Designing an antibody Fv against a Croceicoccus lipoyl-binding domain

The target is a lipoyl-binding domain-containing protein from Croceicoccus: MTAVVVPADLWDDGSTAVLGTWLFSDGEQVTEGAIIAEVMRDKASYEIAAPASGTLRTHVAEDDEIALGAAIGTIE

The starting Fv, numbered sequentially along each chain, is: VH: EVQLVESGGGLVQPGGSLRLSCAASGFTFGEYVIHWVRQAPGKGLEWVAKIDVDDGETYYADSVKGRFTISADTSKNTAYLQMNSLRAEDTAVYYCSRSRERLLSGKLDYWGQGTLVTVSS VL: DIQMTQSPSSLSASVGDRVTITCRASQDIKYYVAWYQQKPGKAPKLLIYSTRKLKSGVPSRFSGSRSGTDFTLTISSLQPEDFATYYCQQAGHNYPWTFGQGTKVEIK

This is the structural model for those sequences.
Amino acid sequence: MTAVVVPADLWDDGSTAVLGTWLFSDGEQVTEGAIIAEVMRDKASYEIAAPASGTLRTHVAEDDEIALGAAIGTIE
Amino acid sequence: EVQLVESGGGLVQPGGSLRLSCAASGFTFGEYVIHWVRQAPGKGLEWVAKIDVDDGETYYADSVKGRFTISADTSKNTAYLQMNSLRAEDTAVYYCSRSRERLLSGKLDYWGQGTLVTVSS
Amino acid sequence: DIQMTQSPSSLSASVGDRVTITCRASQDIKYYVAWYQQKPGKAPKLLIYSTRKLKSGVPSRFSGSRSGTDFTLTISSLQPEDFATYYCQQAGHNYPWTFGQGTKVEIK
């Protein structure tokens, strides 16, 4: 089981981020390296890649705020 | 409940002007981009203009640039499309719609029911 | 500007048929495609965004896929309420946003 975490280097100024889009739904199969989410911070958006292959479990909904370093989901 | 309601359409002669309104409710207006999309009778969809409500940034399709102006009034949760120098080819149903600002892959998730603009002599 | 070339312009199908509609982008647009359904006299409705993600409430018989610059909307088993016109749209961070010309799906 691998956590899906927004990389800390996307947080240059300490602001919070928002989950913009899940490209895969809870329970879907993902392949390592596939883009699975968009995260918005300040004036920019970032693609989040799957850290492993497996079943995606989403922990946050679209438009939810995300704290620095928080897991937004897991790969089982 | 997210709603977008267009108004202000009507019959106008070529060279005339109209102002369309898009009244928004059920969401935080300043977090969205408002779009106008039009559809000529029997034809497909044509994107017209957008305004980012937060910073006022606009963009226009070449077909309307210089003639149409999009604006927003955050105190009224309303966007406007000022249409000047109207031509017969501007005849269409005009829809307003919204997208979440700053998404890499956008989407027009809610649409109004449209308002008809007819440009005819 | 990015052109979206949609095919076919119309098709006839029966309830239960598998229907496939294709859009080709004039340049690479990654996954930045949305699909809309429109019935006569009504506003378009979002079906799919980001190439494959279904909007909440959209039946699972709708799906989207991508191969390079070719994007496909599939209806796995056509239902009576699915007779409509469908539009693809390029919706990236470059404006203007552009639509395909539409595909009318009619009763055979």

Nothing here has been measured, and all structures and effects on binding are a model's predictions.

We begin with VL Tyr49→Leu. This framework tyrosine rests against target Thr21 and hydrogen-bonds to target Glu62. If tested, the candidate is predicted to come out about level with the starting design, which we keep. Leucine only grazes Thr21 and cannot form the hydrogen bond, so that bond seems dispensable here.

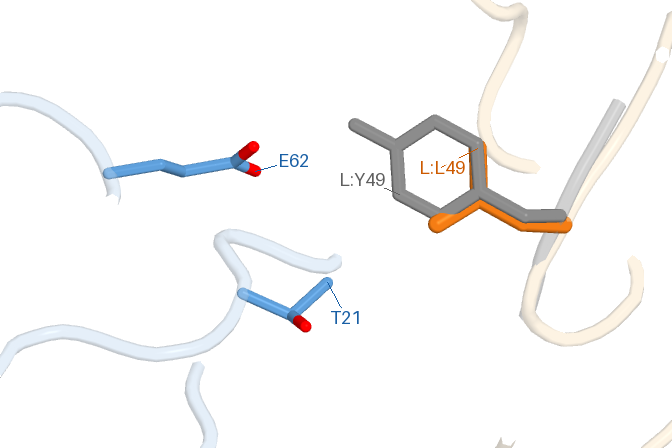
VL Tyr49→Leu beside target Thr21 and Glu62, with the old side chain gray, the new one orange and the target's residues blue. The close-ups each come from a single predicted structure, whose polar contacts are dashed; some don't hold up in repeat predictions, and the text doesn't count them.

Next is VH Arg100→Trp, in CDR-H3, where arginine lies against target Met40 and forms a salt bridge with target Asp63. This candidate is a far worse predicted binder than the best design so far, and no reliable complex emerges. Tryptophan is rigid, bulky and uncharged, so it probably cannot replace a flexible side chain ending in a positive charge.

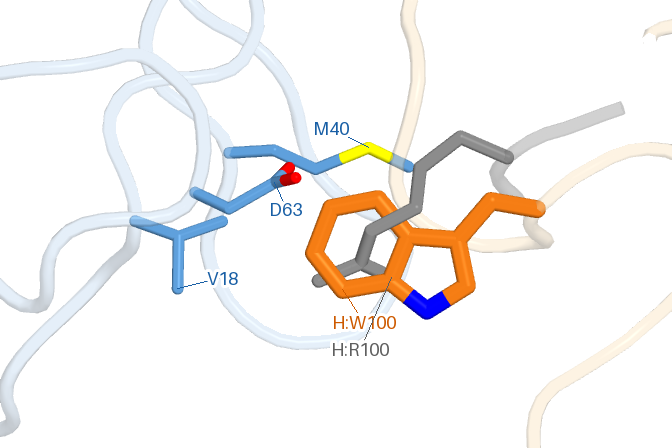
VH Arg100→Trp with target Val18, Met40 and Asp63.

Consider VH Arg102→Leu + VL Arg52→Asp. VH Arg102 contacts target Lys43 and makes a backbone hydrogen bond with target Ser45. VL Arg52, in CDR-L2, bonds to the target's Leu23 backbone, leans on Phe24 and pairs with Glu28. Think of this combination as a large downgrade to predicted binding. Its placement on the target is uncertain. Aspartate could repel Glu28, but we cannot separate the two edits.

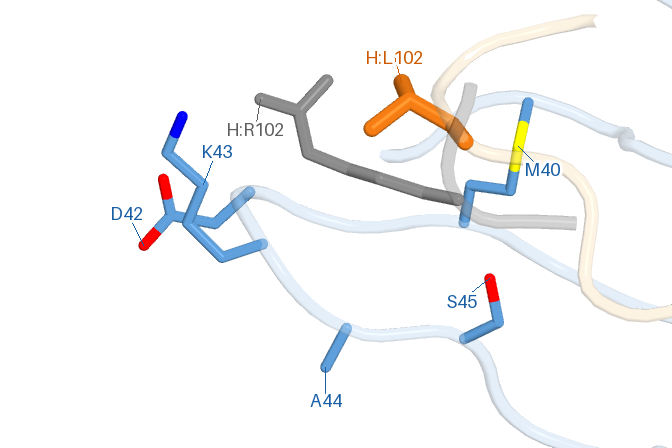
VH Arg102→Leu, laid onto the earlier design's pose, with target Met40, Lys43 and Ser45.

In VH Arg100→Gln + VL Lys53→Asp, the arginine is again the partner of target Met40 and Asp63. The CDR-L2 lysine bonds to the target's Trp22 backbone and forms a salt bridge with Glu62. The prediction flags this candidate as probably much looser than the best design so far, with no dependable pose. Removing positive charges and adding a negative one plausibly suits this acidic surface poorly, though either edit could dominate.

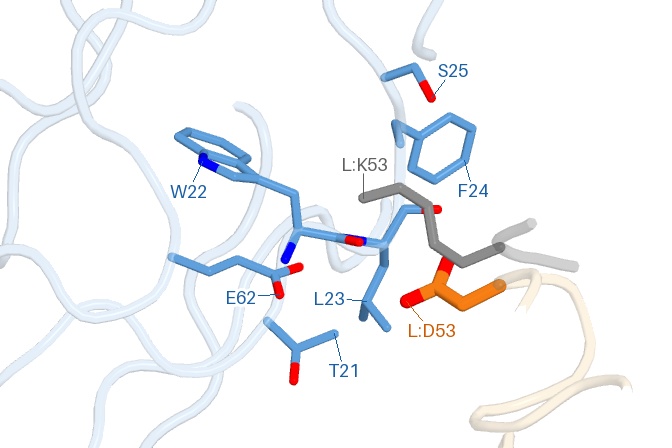
VL Lys53→Asp with target Trp22, Leu23 and Glu62.

Now take VH Arg102→Tyr + VL Ser50→Arg. The original arginine meets target Lys43 and Ser45, while the CDR-L2 serine only brushes target Thr21 and Leu23. Given these edits, the candidate is expected to bind less well than the best design so far. The new arginine presses on Thr21 and Leu23 and pairs with target Glu38, and VH Asp55 gains a salt bridge to Lys43. However, the tyrosine scarcely reaches Lys43, and the Ser45 bond is gone. Added contacts need not mean a better overall fit.

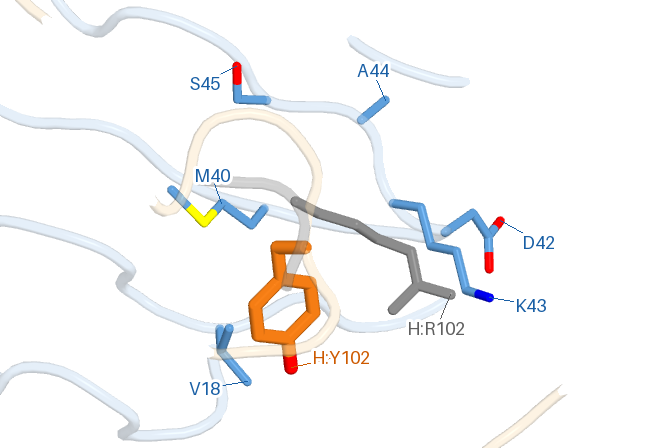
VH Arg102→Tyr with target Met40, Lys43 and Ser45.

VL Tyr31→Lys changes a CDR-L1 residue that lies against target Leu23, Glu38 and Glu47 and hydrogen-bonds to both glutamates. In a test, it is predicted to land far behind the best design so far. The model finds no convincing pose. Although lysine complements the nearby charges, it probably cannot replace the ring's broad surface and well-placed hydroxyl.

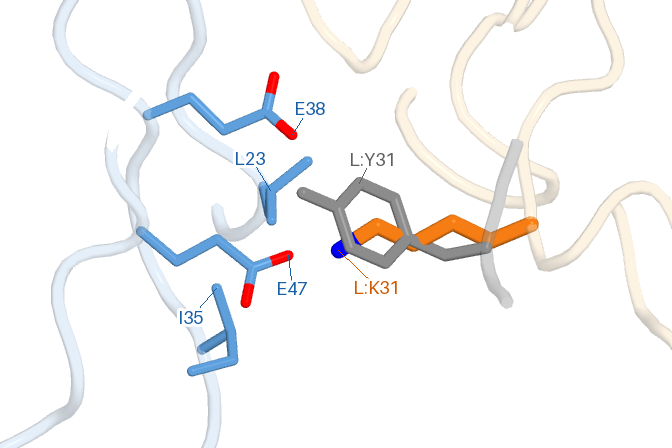
VL Tyr31→Lys with target Leu23, Ile35, Glu38 and Glu47.

The next candidate is VH Tyr32→Asn + VH Asp54→Gly. The CDR-H1 tyrosine has no lasting contact with the target, and the CDR-H2 aspartate forms a salt bridge with target Lys43. As a predicted binder, it is about as good as the best design so far, and it is not adopted. Neither new residue holds on to the target, but neighbouring VH Asp55 takes up Lys43, which may compensate.

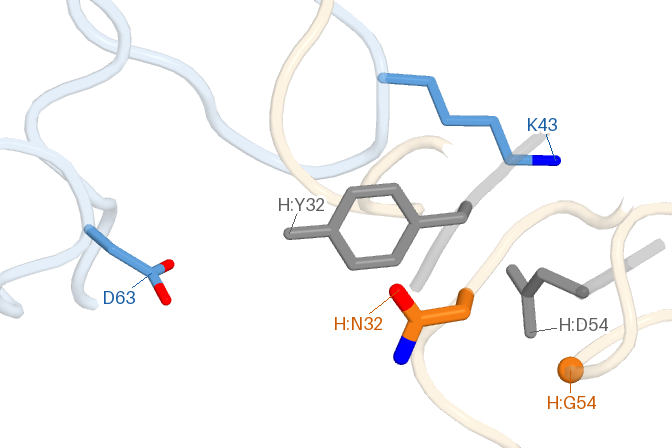
VH Tyr32→Asn + VH Asp54→Gly with target Lys43 and Asp63.

VL Tyr32→Arg replaces a CDR-L1 residue that only skims target Glu38 and Glu47. Think of it as a roughly neutral edit for predicted binding, so we leave it behind. The arginine forms a salt bridge with Glu38, and VH Arg100 settles against target Asp63. Meanwhile, VL Tyr31 loses its hydrogen bond to Glu47 and VL Tyr49 its bond to target Glu62. Gains and losses appear to cancel.

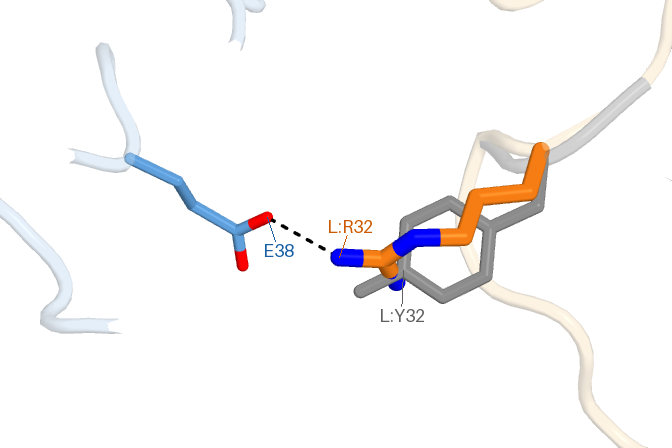
VL Tyr32→Arg with target Glu38, the old binder laid onto the new pose.

VH Arg100→Tyr + VH Arg102→Asn replaces both the arginine at target Met40 and Asp63 and the one at target Lys43 and Ser45. We flag this pair as predicted to be far looser than the best design so far. No trustworthy pose is found. Every replacement of VH Arg100 has now fared badly, consistent with a need for its salt bridge, although only tryptophan was tried alone.

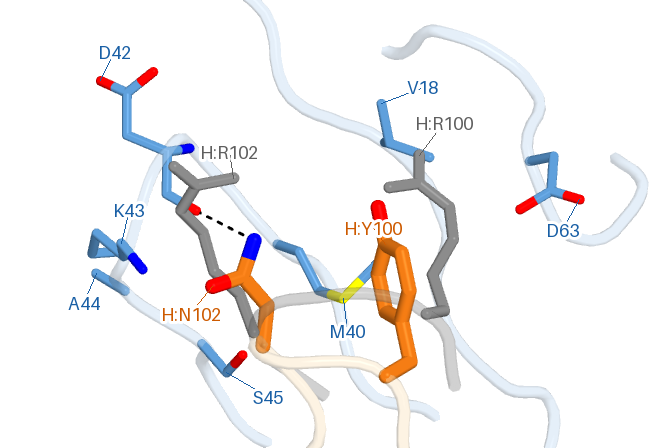
VH Arg100→Tyr + VH Arg102→Asn with target Met40, Lys43, Ser45 and Asp63.

With VL Arg52→Thr, we return to the residue that spans the target's Leu23 backbone, Phe24 and Glu28. This candidate is expected to fall short of the best design so far in binding the target. Threonine retains only a glancing contact with Leu23. It is probably too short to cover Phe24, and it has no charge to offer Glu28.

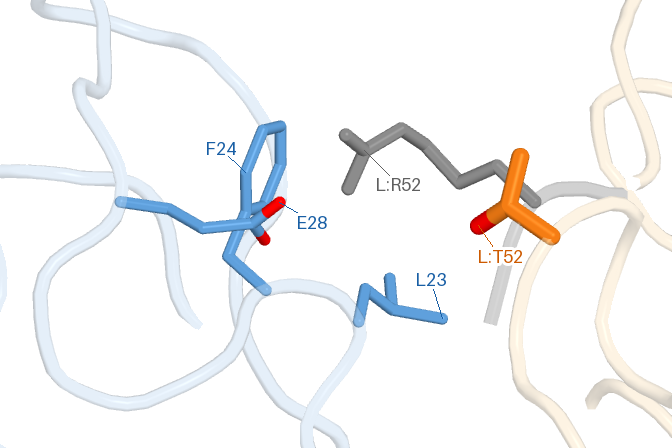
VL Arg52→Thr with target Leu23, Phe24 and Glu28.

VL Arg52→Lys edits the same partner of target Leu23, Phe24 and Glu28. If tested, it should, by prediction, come out about even with the best design so far, so arginine stays. Lysine preserves the backbone bond, the packing and the salt bridge. The position apparently needs length and positive charge, which either residue supplies.

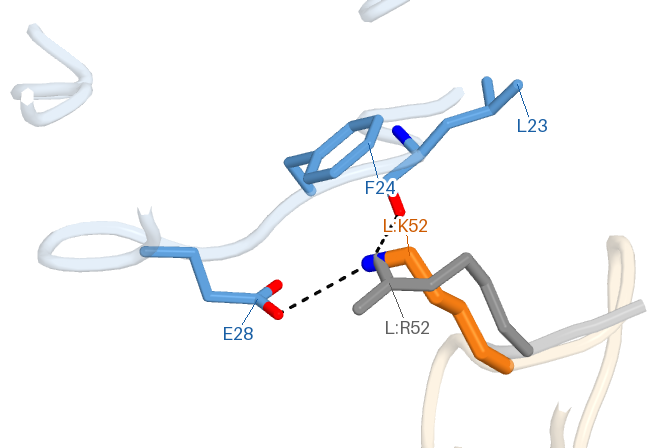
VL Arg52→Lys with target Leu23, Phe24 and Glu28.

Now VH Arg102→Tyr is tried alone, replacing the arginine that contacts target Lys43 and bonds to target Ser45. The candidate is a better predicted binder than the best design so far, and we carry the edit forward. Tyrosine keeps both interactions. The contacts alone do not explain the gain, but a neutral ring may lie along Lys43 without repelling its charge. The result also implicates VL Ser50→Arg in the earlier pair's decline.

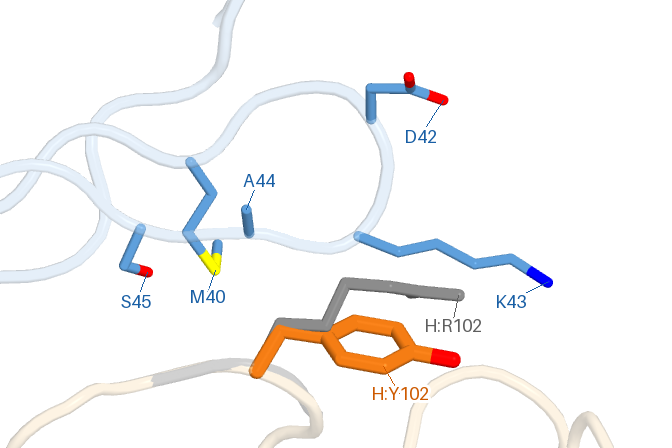
VH Arg102→Tyr with target Lys43, Ala44 and Ser45.

We revisit VL Tyr49→Leu on this new background, where the tyrosine lies against both target Thr21 and Glu62 and still hydrogen-bonds to the glutamate. Here, think of the edit as a downgrade to predicted binding. Leucine again makes only faint contact with Thr21. The ring's added packing on Glu62 may explain why a previously neutral edit now carries a cost.

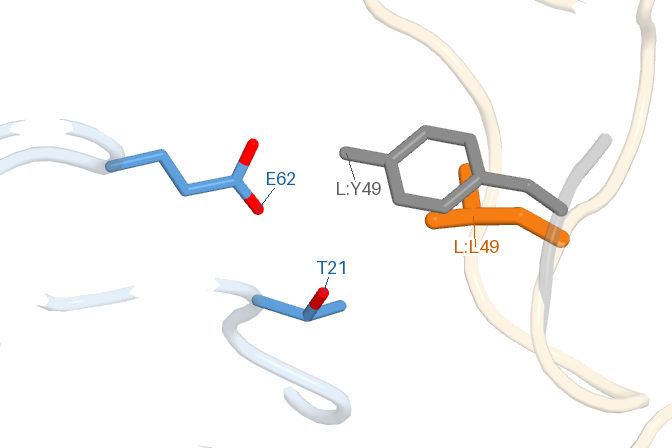
VL Tyr49→Leu with target Thr21 and Glu62.

Next comes VH Leu103→Pro + VL Arg52→Thr. The CDR-H3 leucine sits on target Gly20 and Met40, and the arginine engages target Leu23, Phe24 and Glu28. The prediction marks this candidate as probably much looser than the best design so far, and its pose is unresolved. The threonine edit was already unfavorable alone, and proline may add to the loss by removing hydrophobic contact.

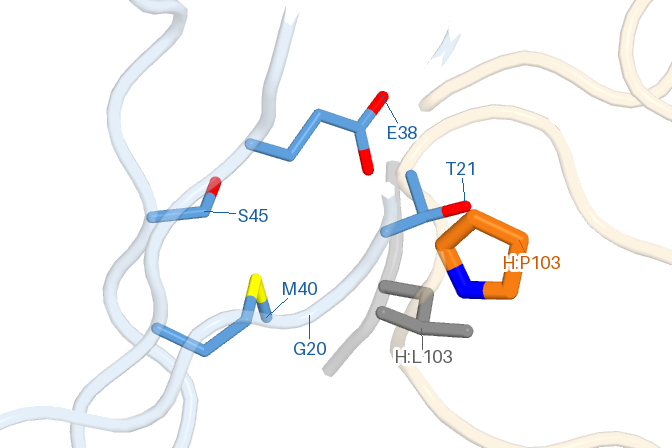
VH Leu103→Pro with target Gly20, Glu38 and Met40.

VH Lys107→Arg + VL Lys53→Pro changes two lysines that form salt bridges with target Glu62, the VL one also bonding to the target's Trp22 backbone. Given this pair, the candidate is expected to far surpass the best design so far in binding, and both edits are carried forward. The CDR-H3 arginine keeps the salt bridge and adds hydrogen bonds to target Thr21 and the Gly20 backbone. Proline gives up the lysine's polar contacts and nestles against target Leu23. Arginine's branched tip can serve several partners, and proline may steady CDR-L2, but neither edit is tested alone, so the credit belongs to the pair.

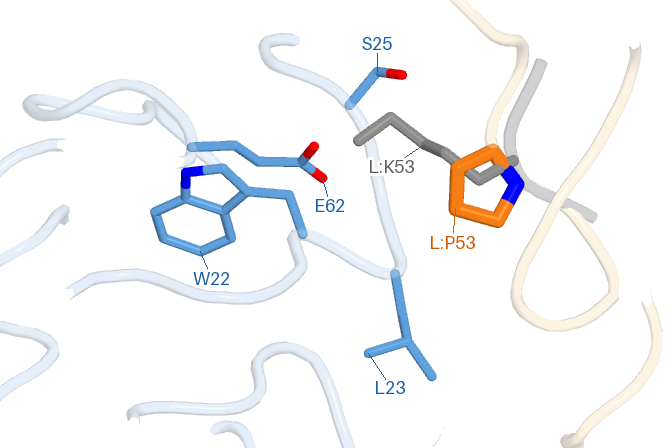
VL Lys53→Pro with target Trp22, Leu23 and Glu62.

Consider VL Tyr31→Ile + VL Ser50→Tyr. The tyrosine being replaced contacts target Leu23 and Glu38 and hydrogen-bonds to Glu38 and Glu47, while the serine lightly touches target Thr21 and Leu23. If tested, this candidate is predicted to finish far behind the best design so far. It cannot be placed reliably on the target. Isoleucine lacks the hydroxyl, and a ring at VL position 50 may crowd the interface, so either edit could be responsible.

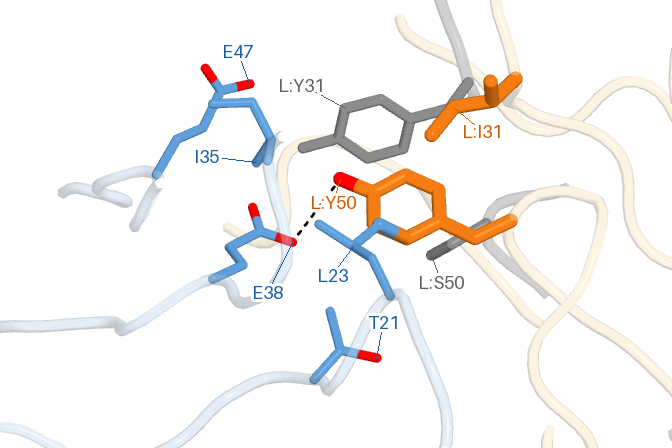
VL Tyr31→Ile + VL Ser50→Tyr with target Thr21, Leu23, Glu38 and Glu47.

VL Ser50→Thr adds a methyl group to the serine that just brushes target Thr21 and Leu23. This candidate is a much worse predicted binder than the best design so far. Threonine does pack against both residues, so the contacts do not explain the loss. Since the candidates with arginine or tyrosine here also fell behind, we can tentatively infer that there is little room.

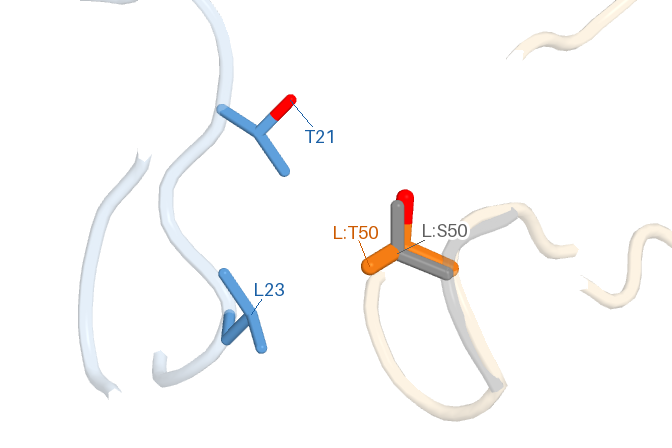
VL Ser50→Thr with target Thr21 and Leu23.

VH Leu103→Pro, now alone, replaces the side chain resting on target Gly20 and Met40. Think of it as a downgrade in predicted binding from the best design so far. Proline makes no stable target contact, and VH Leu104 loses its backbone hydrogen bond to target Glu38, suggesting a reshaped loop. VH Asp52 and Asp55 gain salt bridges to target Lys43, and VL Tyr31 packs against target Glu47, but these apparently do not compensate.

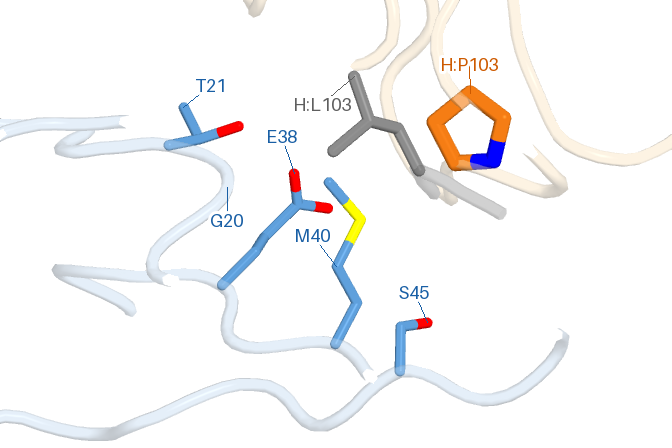
VH Leu103→Pro with target Gly20, Glu38 and Met40.

The best design overall carries VH Arg102→Tyr + VH Lys107→Arg + VL Lys53→Pro. It is predicted to bind far better than the start, with a confidently modelled interface.

Its sequence is: VH: EVQLVESGGGLVQPGGSLRLSCAASGFTFGEYVIHWVRQAPGKGLEWVAKIDVDDGETYYADSVKGRFTISADTSKNTAYLQMNSLRAEDTAVYYCSRSREYLLSGRLDYWGQGTLVTVSS VL: DIQMTQSPSSLSASVGDRVTITCRASQDIKYYVAWYQQKPGKAPKLLIYSTRPLKSGVPSRFSGSRSGTDFTLTISSLQPEDFATYYCQQAGHNYPWTFGQGTKVEIK

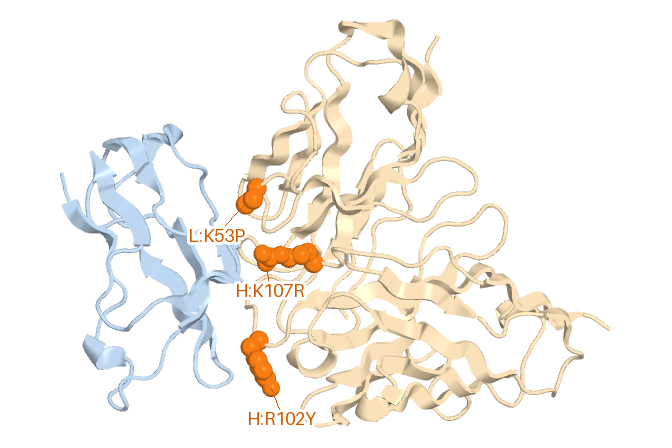
The final complex, with the target pale blue, the binder pale orange and the side chains that differ from the start as orange spheres.

For this target, the predictions favor long, positive side chains aimed at particular acidic residues: arginine at VH position 100 for target Asp63, and arginine or lysine at VL position 52 for target Glu28. They also favor VH Arg107, reaching target Gly20, Thr21 and Glu62, together with VL Pro53 against target Leu23.

Charge alone is not enough. Tyrosine is preferred at VH position 102 beside target Lys43, at VL position 31 by target Glu38 and Glu47, and, once VH Tyr102 is present, at VL position 49 by target Glu62. VH Leu103 supplies hydrophobic contact with target Gly20 and Met40. The backbone bonds from VH Leu104 and Ser105 to target Glu38, and the salt bridge from VL Lys30 to target Glu47, complete the modelled interface with VH Asp54, although only the aspartate among these was edited and it seems replaceable.

The predictions argue against enlarging VL Ser50, putting proline at VH position 103, replacing VL Tyr31, or removing the positive charge at VH position 100 or VL position 52. Less firmly, they also discourage acidic residues in CDR-L2, where they would face the target's glutamates.